User: The target is the uncharacterized Saccharomyces cerevisiae protein YDL144C: MSRILVIGAGGVGVITALSLWLKKESDVSLVVRSDYDRVLKHGYTIESCDYGRLEGWRPHHIYSSVEDAASAADNQGYNYIVVTTKNIIDGPVNSRVSNIIRPVLEKNKELHGPQLTTHILLVQNGIDIEKEIWAEFPREQYRYTVLSGIQLIGSTKIGSGHISQVGQDHLSCGAFDPQDAAAIQAANDFVRMYSNEGQNFVEFDPRVRYSRWKKLLYNAAINTSTALVGLDVPRCLEFGVNKKSTEIEVFHPAMREIIAIAASEGIIIEEEFITMFTEITRKKVFKPSMCVDCEKGQLMELEVILGNPIRIAKRNGVATPTLSILYNLLVLVQAKLKERKGLLKFDEKTATLVDE

The starting nanobody is: QLQLVESGGGLVQAGGSLRLSCTASGSTEAMGWFRQGPGKEREFVAVISGSGGKTYYVDSVKGRFTISRDNAKNTLYLQMNSLKSEDTAVYYCAARGYEGWYFDYWGKGTRVTVSS

Structure prediction before any mutation:
């Protein structure tokens, strides 16, 4: 029986924990920070297009912190760590994924030494998100695999202990290292444990890098543009000059630049996906996740969605005029969000940053 | 260590053609061409999949350059037609090994000069 720790109790994390719990093949733990007391006492209220309505629901275990989850994992340890938090690499140091998961990895190593392989599943947007894990946890000292989860789901925390899922759960799960047999097996096992026949859609992903670069067409062009202007996709398209300029002058050029960057890394994405991603939400009046995060005053996944591809483009000599404008404007939006959170301070008397 | 050796560079008149070759010492996944013009940073030109079934070209060379490969010979080609002075550069072959995630293997380059 696999022991699974889900880190992050937003809309994605709670539905992830629910799907694993419903399958009855796993011992499911969830880290619930600010909502811990509410969920401990009353459980979750969940309205799910996939799983129906639930009231008073809890996974097998809940914890108020990763440190508490690591301590409570007596002599057993966790087989899977599922990270569903936003990956804000330009945020506080303690929000880095490596720092978030370190207590669990250290406890697993203390309890089992090399006998337990820890499977780290990153259910986060962007590219190059696995590199921090490989850099921070040398394979000589830690036994682990790194897995990719690409989740297309419309799930939102609408209140303390309240989750609304209006978009069907689609998860693609695979190994970041396509030659790591243990990672491939662990990804296939997770697909089996997550699958609820007829209620969700989950598949093994044999080409994680291709899939992440492909999804980046939407994230880097559309999530970013909608977040910058605070509009849903249909409005962005209809409000454009002659109802055309947004797609012709913003979305398509940004997507073409991503295709060029991916190609410079040896990953060839078909140009037909530019049209597919432009049309897939044209008639769906809702805001993509980055736009929603920005409206809630939360930091955006800016570096893994735009910063990392732009840095690759610079190394490889690929021009990114559209992405660079989007990135630099969103850097200002991110700074505004950081200032409101107290992570950045501007001295209005001197017109300079404090503590730079 | 995978070795890549380019050949076929030279001096050519504008509007002319050249064919570059790159021989790899073993099998590779994706292969590509990069170039570095005088006083410029290295830039991506074109890539071909391991099987040879898919290609990509930057806009500045699309329609003029053709990338191809012969996997039996471990050889990559770049057919360059309708050459322009802007194509003057050292051309580098790059390859991704089956064990790697990136273009980790590079040739030393072959010089192409396009005279007006």
């Amino acid at each position: 029986m696999s022991r699974i720790l889900v880190i992050g109790a937003g809309g994605v994390g709670v539905i992830t924990a629910l799907s694993l719990w419903l399958k009855k093949e796993s011992d499911v733990s969830l880290v619930v920070r600010s909502d811990y007391d509410r969920v401990l006492k009353h459980g979750y209220t969940i309205e799910s297009c996939d799983y129906g309505r639930l009231e008073g629901w809890r996974p097998h275990h809940i914890y108020s912190s990763v440190e508490d989850a690591a301590s409570a994992a007596d002599n057993q340890g966790y087989n899977y760590i599922v990270v569903t938090t936003k990956n804000i690499i330009d945020g506080p140091v303690n929000s880095r994924v490596s720092n978030i998961i370190r207590p669990v990895l250290e406890k697993n190593k203390e309890l089992h030494g090399p006998q337990l392989t820890t499977h780290i599943l990153l259910v986060q947007n962007g590219i190059d998100i696995e590199k921090e894990i490989w850099a921070e946890f040398p394979r000589e000292q830690y036994r682990y695999t790194v897995l990719s989860g690409i989740q297309l789901i419309g799930s939102t925390k609408i209140g303390s202990g309240h989750i609304s899922q209006v978009g069907q759960d689609h998860l693609s799960c695979g190994a970041f290292d396509p030659q790591d047999a243990a990672a491939i097996q662990a990804a296939n096992d997770f697909v089996r444990m997550y699958s609820n026949e007829g209620q969700n859609f989950v598949e093994f992903d044999p080409r994680v890098r291709y899939s992440r670069w492909k999804k980046l067409l939407y994230n880097a062009a559309i999530n970013t543009s909608t977040a910058l202007v605070g509009l849903d996709v249909p409005r962005c398209l209809e409000f454009g000059v002659n109802k055309k300029s947004t797609e012709i002058e913003v979305f398509h050029p940004a997507m073409r630049e991503i295709i060029a960057i991916a190609a410079s890394e040896g990953i060839i994405i078909e140009e037909e996906f530019i049209t597919m991603f432009t049309e897939i939400t044209r008639k769906k009046v809702f805001k993509p996740s980055m736009c929603v995060d920005c409206e809630k005053g939360q930091l955006m996944e800016l570096e893994v969605i735009l910063g990392n591809p732009i840095r690759i483009a610079k190394r490889n000599g690929v021009a990114t005029p559209t992405l660079s404008i989007l990135y630099n404007l969103l850097v200002l939006v991110q700074a505004k969000l950081k200032e409101r959170k107290g992570l950045l301070k501007f001295d209005e008397k001197t017109a300079t940053l404090v503590d730079e | 260590q995978l070795q890549l050796v380019e050949s076929g560079g030279g001096l050519v008149q504008a509007g002319g053609s050249l064919r570059l070759s790159c021989t790899a010492s073993g099998s590779t996944e994706a292969m590509g061409w990069f170039r570095q013009g005088p006083g410029k940073e290295r830039e991506f030109v074109a890539v071909i999949s391991g099987s040879g079934g898919k290609t990509y070209y930057v806009d500045s060379v699309k329609g003029r350059f053709t990338i191809s490969r012969d996997n039996a010979k471990n050889t990559l080609y770049l057919q360059m037609n309708s050459l322009k002075s802007e194509d003057t550069a050292v051309y580098y072959c790059a390859a991704r090994g089956y064990e790697g995630w990136y273009f980790d293997y590079w040739g030393k380059g072959t010089r192409v000069t396009v005279s007006s």

How does it sit, numbering each chain sequentially?

Advisor: Binder F44, V47, Y56 and F103 cover a target helix and loop spanning I259 to I268, and F44 forms a backbone hydrogen bond with target N316. Binder W101 and Y102 lie against target R209. All structures and effects described here come from a model, so they are plausible but untested.

User: What does the first step, S49L, do?

Advisor: Binder S49 only grazes target I268. The mutant is predicted to bind more weakly, so the starting design remains the reference, our best so far. Leucine packs against I268, but binder A30 and W101 lose contacts, suggesting that the extra bulk shifts the fit.

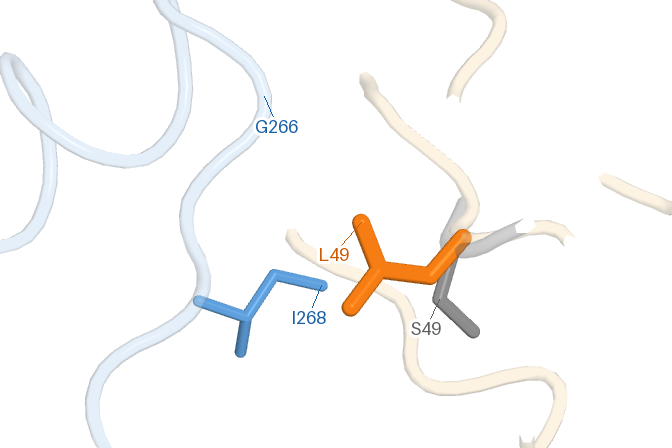
S49L beside target G266 and I268, with the old side chain gray, the new one orange and target residues blue. Each close-up shows one of several predicted models, with close polar atoms joined by dashes; some don't hold up in repeat predictions, and the text doesn't count them.

User: What about Y102S?

Advisor: Binder Y102 rests against target K131 and R209. Predicted binding is far stronger, and this becomes the reference. Serine just brushes target R209 and E265, so new contacts do not explain the gain. The ring may have crowded this charged patch.

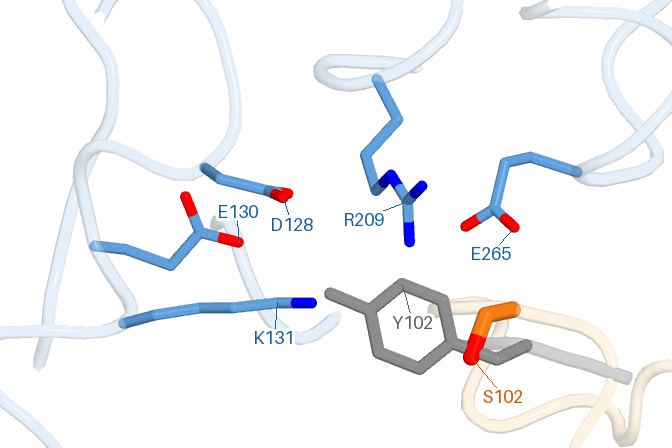
Y102S among target E130, K131, R209 and E265.

User: And K54R?

Advisor: Binder K54 lies on target I268 and forms a salt bridge with E270. Predicted binding is essentially unchanged, so lysine stays. Arginine keeps both contacts and hydrogen-bonds to the I268 backbone, but approaches positive target R207, which may cancel the benefit.

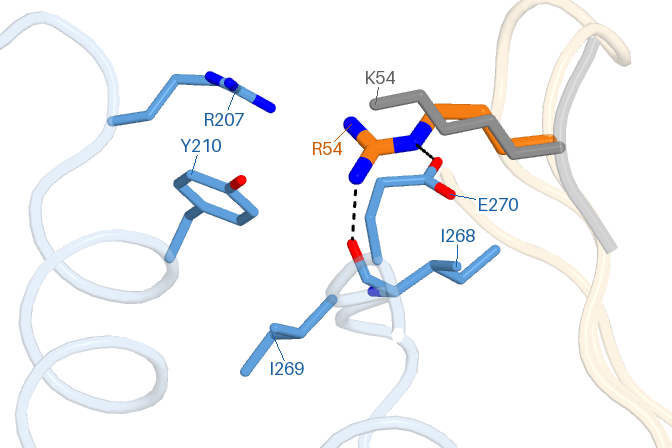
K54R near target R207, I268 and E270.

User: How does E99P fare?

Advisor: Binder E99 skims the target loop of D177, P178 and Q179. The mutation is predicted to be harmless, but is not kept. Proline packs against D177 and Q179, while binder Y98 swaps its backbone hydrogen bond to Q179 for packing, perhaps an even trade.

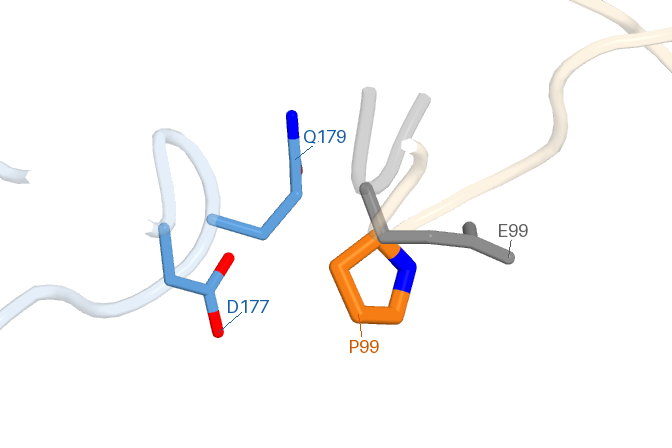
E99P beside target D177 and Q179.

User: What happens with Y98W?

Advisor: Binder Y98 has that backbone hydrogen bond to target Q179. Predicted binding is probably weaker, and the reference stands. Tryptophan packs and hydrogen-bonds with Q179, but binder W101 loses its contact with target W134 and its backbone bond to R209. The larger ring may unsettle this version of the binder loop.

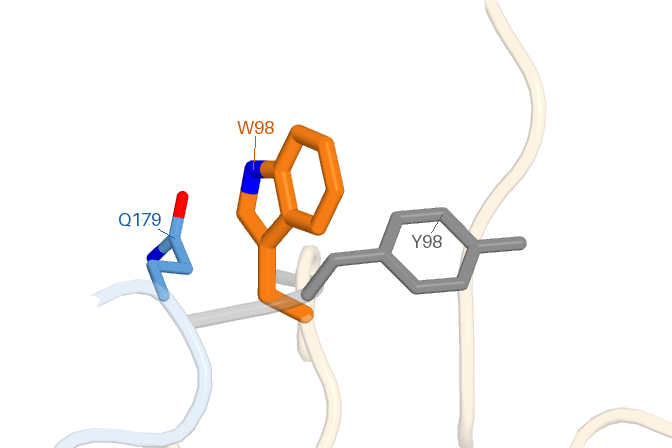
Y98W beside target Q179.

User: And A30S together with G97D?

Advisor: Binder A30 touches target G266, while binder G97 has no lasting contact. Expected affinity is about the same, so neither is adopted. S30 adds a hydrogen bond to the G266 backbone, and D97 finds no partner. Losses elsewhere, including binder F34 against target N316, may offset that bond.

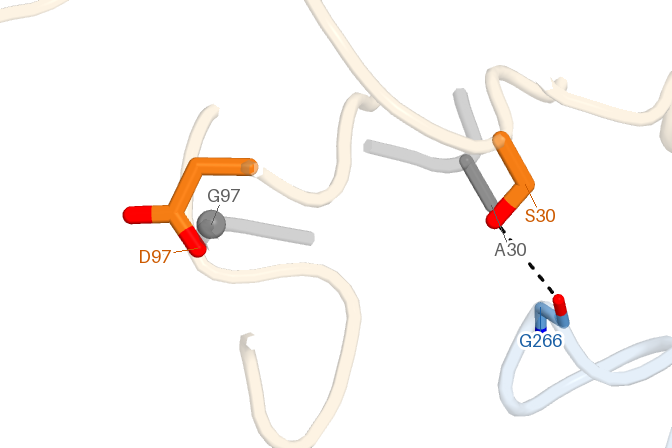
A30S and G97D with target G266.

User: What if A30S comes with E99S?

Advisor: Binder A30 again starts on target G266, and binder E99 at the edge of the target's D177 loop. This pair is expected to enhance affinity and becomes the reference. S30 bonds to the G266 backbone, and S99 packs against target Q179. Small polar side chains may suit both loops, though neither mutation is tested alone.

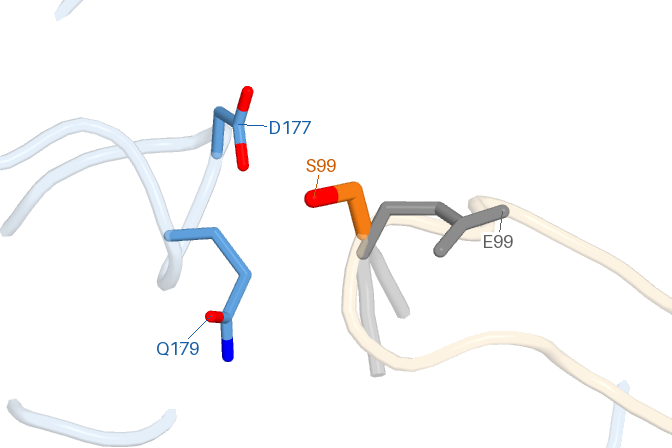
E99S beside target D177 and Q179.

User: What do S99E and W101R do?

Advisor: Binder S99 touches target Q179. Binder W101 lies against target E130, K131, W134, F176 and R209, hydrogen-bonding to E130 and R209. The mutant is predicted to bind slightly more tightly, so both changes carry forward. E99 makes only glancing contact, and R101 retains just the backbone bond to R209. These sparser contacts do not explain the improvement.

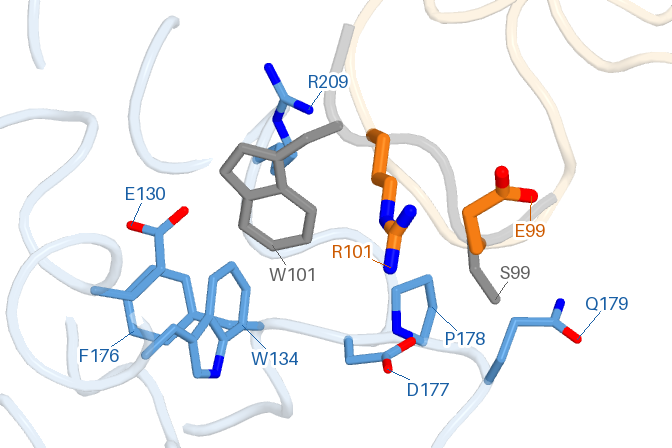
W101R and S99E with target E130, W134, F176, Q179 and R209.

User: How about R96T with R101L?

Advisor: Binder R96 packs against target G266 and bonds to its backbone, while binder R101 has its backbone bond to target R209. The pair is expected to reduce affinity and is dropped. T96 loses touch with the target, and L101 lies on target P178 and Q179 instead. The lost hydrogen bonds may be responsible, but the two mutations cannot be separated.

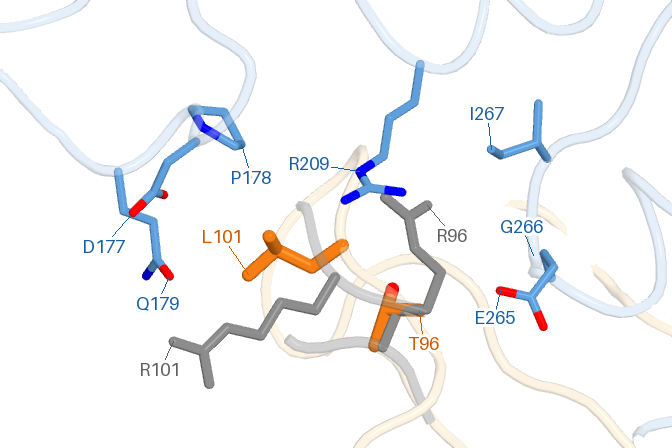
R101L and R96T with target P178, Q179, R209 and G266.

User: And S27D, G50D and E99R together?

Advisor: Binder S27 and G50 have no stable target partners, and binder E99 grazes the target's D177 loop. Predicted binding hardly moves, leaving the reference in place. Neither aspartate engages the target. R99 forms a salt bridge with D177, and binder R101 with target D128 and E130, but binder Y98 and G100 lose backbone hydrogen bonds, possibly balancing those gains.

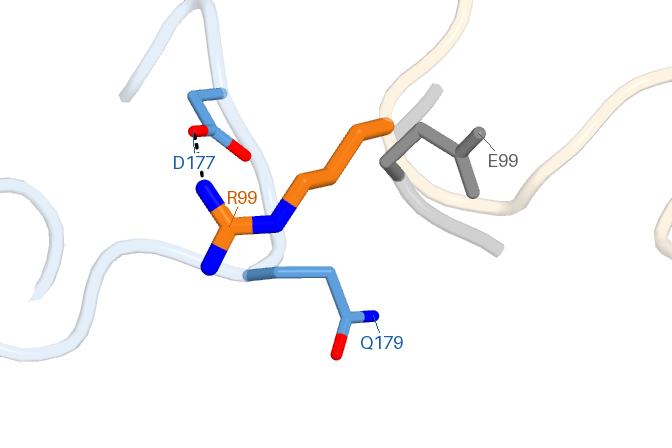
E99R beside target D177 and Q179.

User: What about G50D with E99S?

Advisor: As before, binder G50 is unengaged and E99 lightly meets the target loop. This step is predicted to be slightly helpful and gives the new reference. S99 hydrogen-bonds to target D177, while D50 makes no steady contact. Replacing a negative charge near D177 with a hydroxyl plausibly helps, although D50 could contribute.

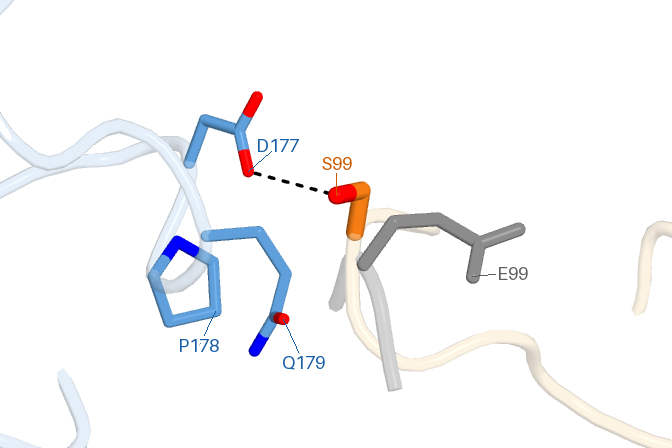
E99S with target D177, P178 and Q179.

User: What comes of S49D, D50P and Y98W?

Advisor: Binder S49 brushes target I268, binder D50 has no partner, and binder Y98 now rests on target Q179. The combination is predicted to be harmless, and the reference is retained. Each replacement behaves much like its predecessor, which may explain the similar result.

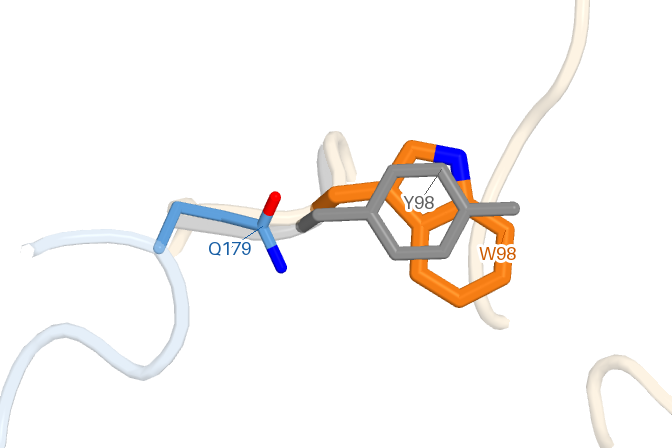
Y98W next to target Q179.

User: And K54R paired with Y98W?

Advisor: Binder K54 and Y98 touch target I268 and Q179, respectively. Expected affinity stays level, so neither is kept. W98 still meets Q179. R54 gains a bond to the I268 backbone and a salt bridge with target E270, perhaps again offset by repulsion from target R207.

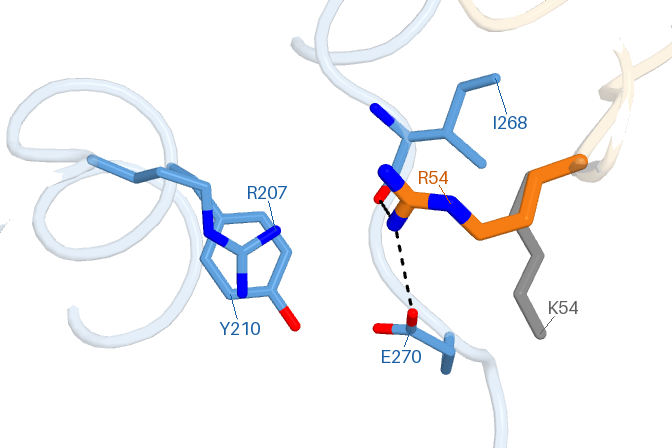
K54R among target R207, Y210, I268 and E270.

User: What do R96S, R101S and F103S do?

Advisor: Binder R96 touches target G266, binder R101 meets target K131 and R209, and binder F103 covers target S264, E265 and G266. Predicted binding is far weaker, and the mutations are discarded. S96 and S101 scarcely reach target E265 and W134, respectively, and S103 has no lasting contact. Serines seem too short to replace this packing, though each one's share is unknown.

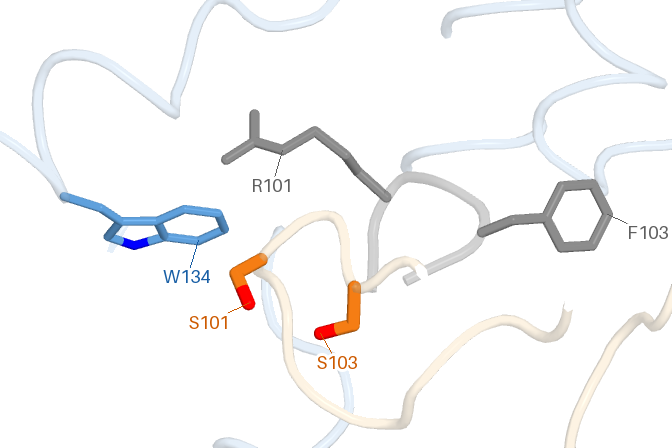
R101S and F103S with target W134, the old binder overlaid on the new pose.

User: How does E29D with Y98W fare?

Advisor: Binder E29 has no regular target contact, and binder Y98 lies on target Q179. Predicted binding is about equal, so the reference holds. D29 remains unengaged and W98 keeps the packing, suggesting that either ring serves here.

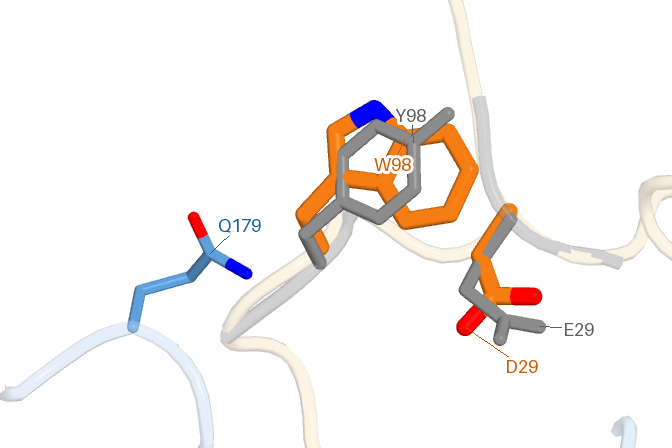
Y98W and E29D with target Q179.

User: And V58I with Y98W?

Advisor: Binder V58 lacks a stable target partner, while binder Y98 meets target Q179. These mutations are predicted to be harmless, but are not carried forward. I58 finds no partner either, and W98 rests on Q179, so the added bulk apparently offers little.

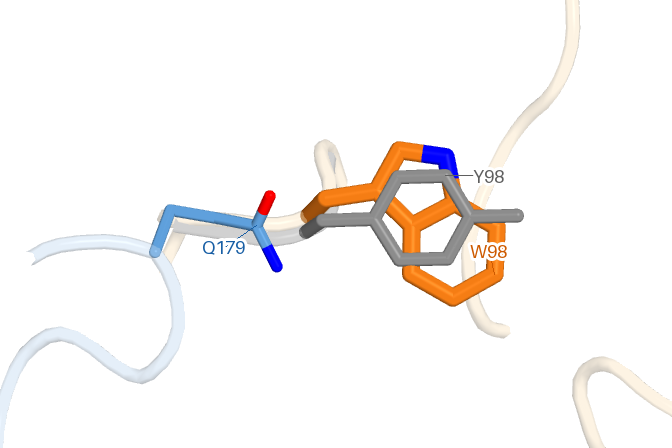
Y98W against target Q179.

User: Which design is best overall?

Advisor: The reference carrying A30S, G50D, E99S, W101R and Y102S, which is predicted to bind far more tightly than the start and has a confidently modelled interface: QLQLVESGGGLVQAGGSLRLSCTASGSTESMGWFRQGPGKEREFVAVISDSGGKTYYVDSVKGRFTISRDNAKNTLYLQMNSLKSEDTAVYYCAARGYSGRSFDYWGKGTRVTVSS

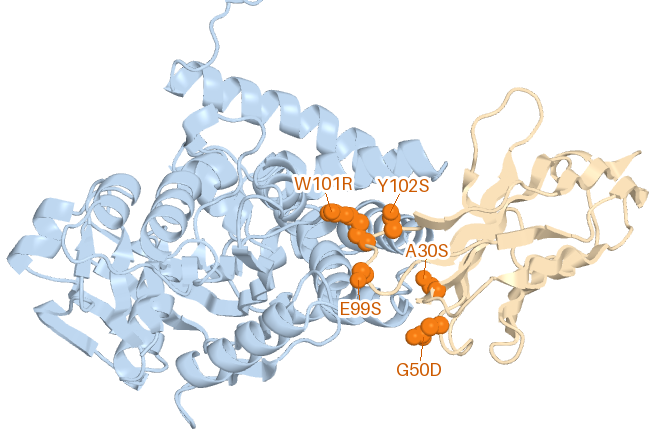
The final complex, with the target pale blue, the binder pale orange and side chains that differ from the start as orange spheres.

User: What does this target want from a binder?

Advisor: The predictions favor hydrophobic and aromatic cover around target A263, G266, I268 and N316, supplied by binder F34, F44, V47, Y56 and F103. That rests mainly on contacts, since only F103 among these is mutated.

Around this core, they favor small polar side chains in the binder. Serine at 102 has the clearest support. S30 bonding to target G266 and S99 bonding to target D177 also look useful, though their gains come in paired mutations. Binder 98 takes an aromatic ring against target Q179, with no advantage for tryptophan, and lysine suffices at 54.

The predictions argue against leucine at binder 49, tyrosine at 102, and replacing R96 and R101 together with shorter side chains, especially when F103 goes too. Extra salt bridges are no guarantee of stronger predicted binding.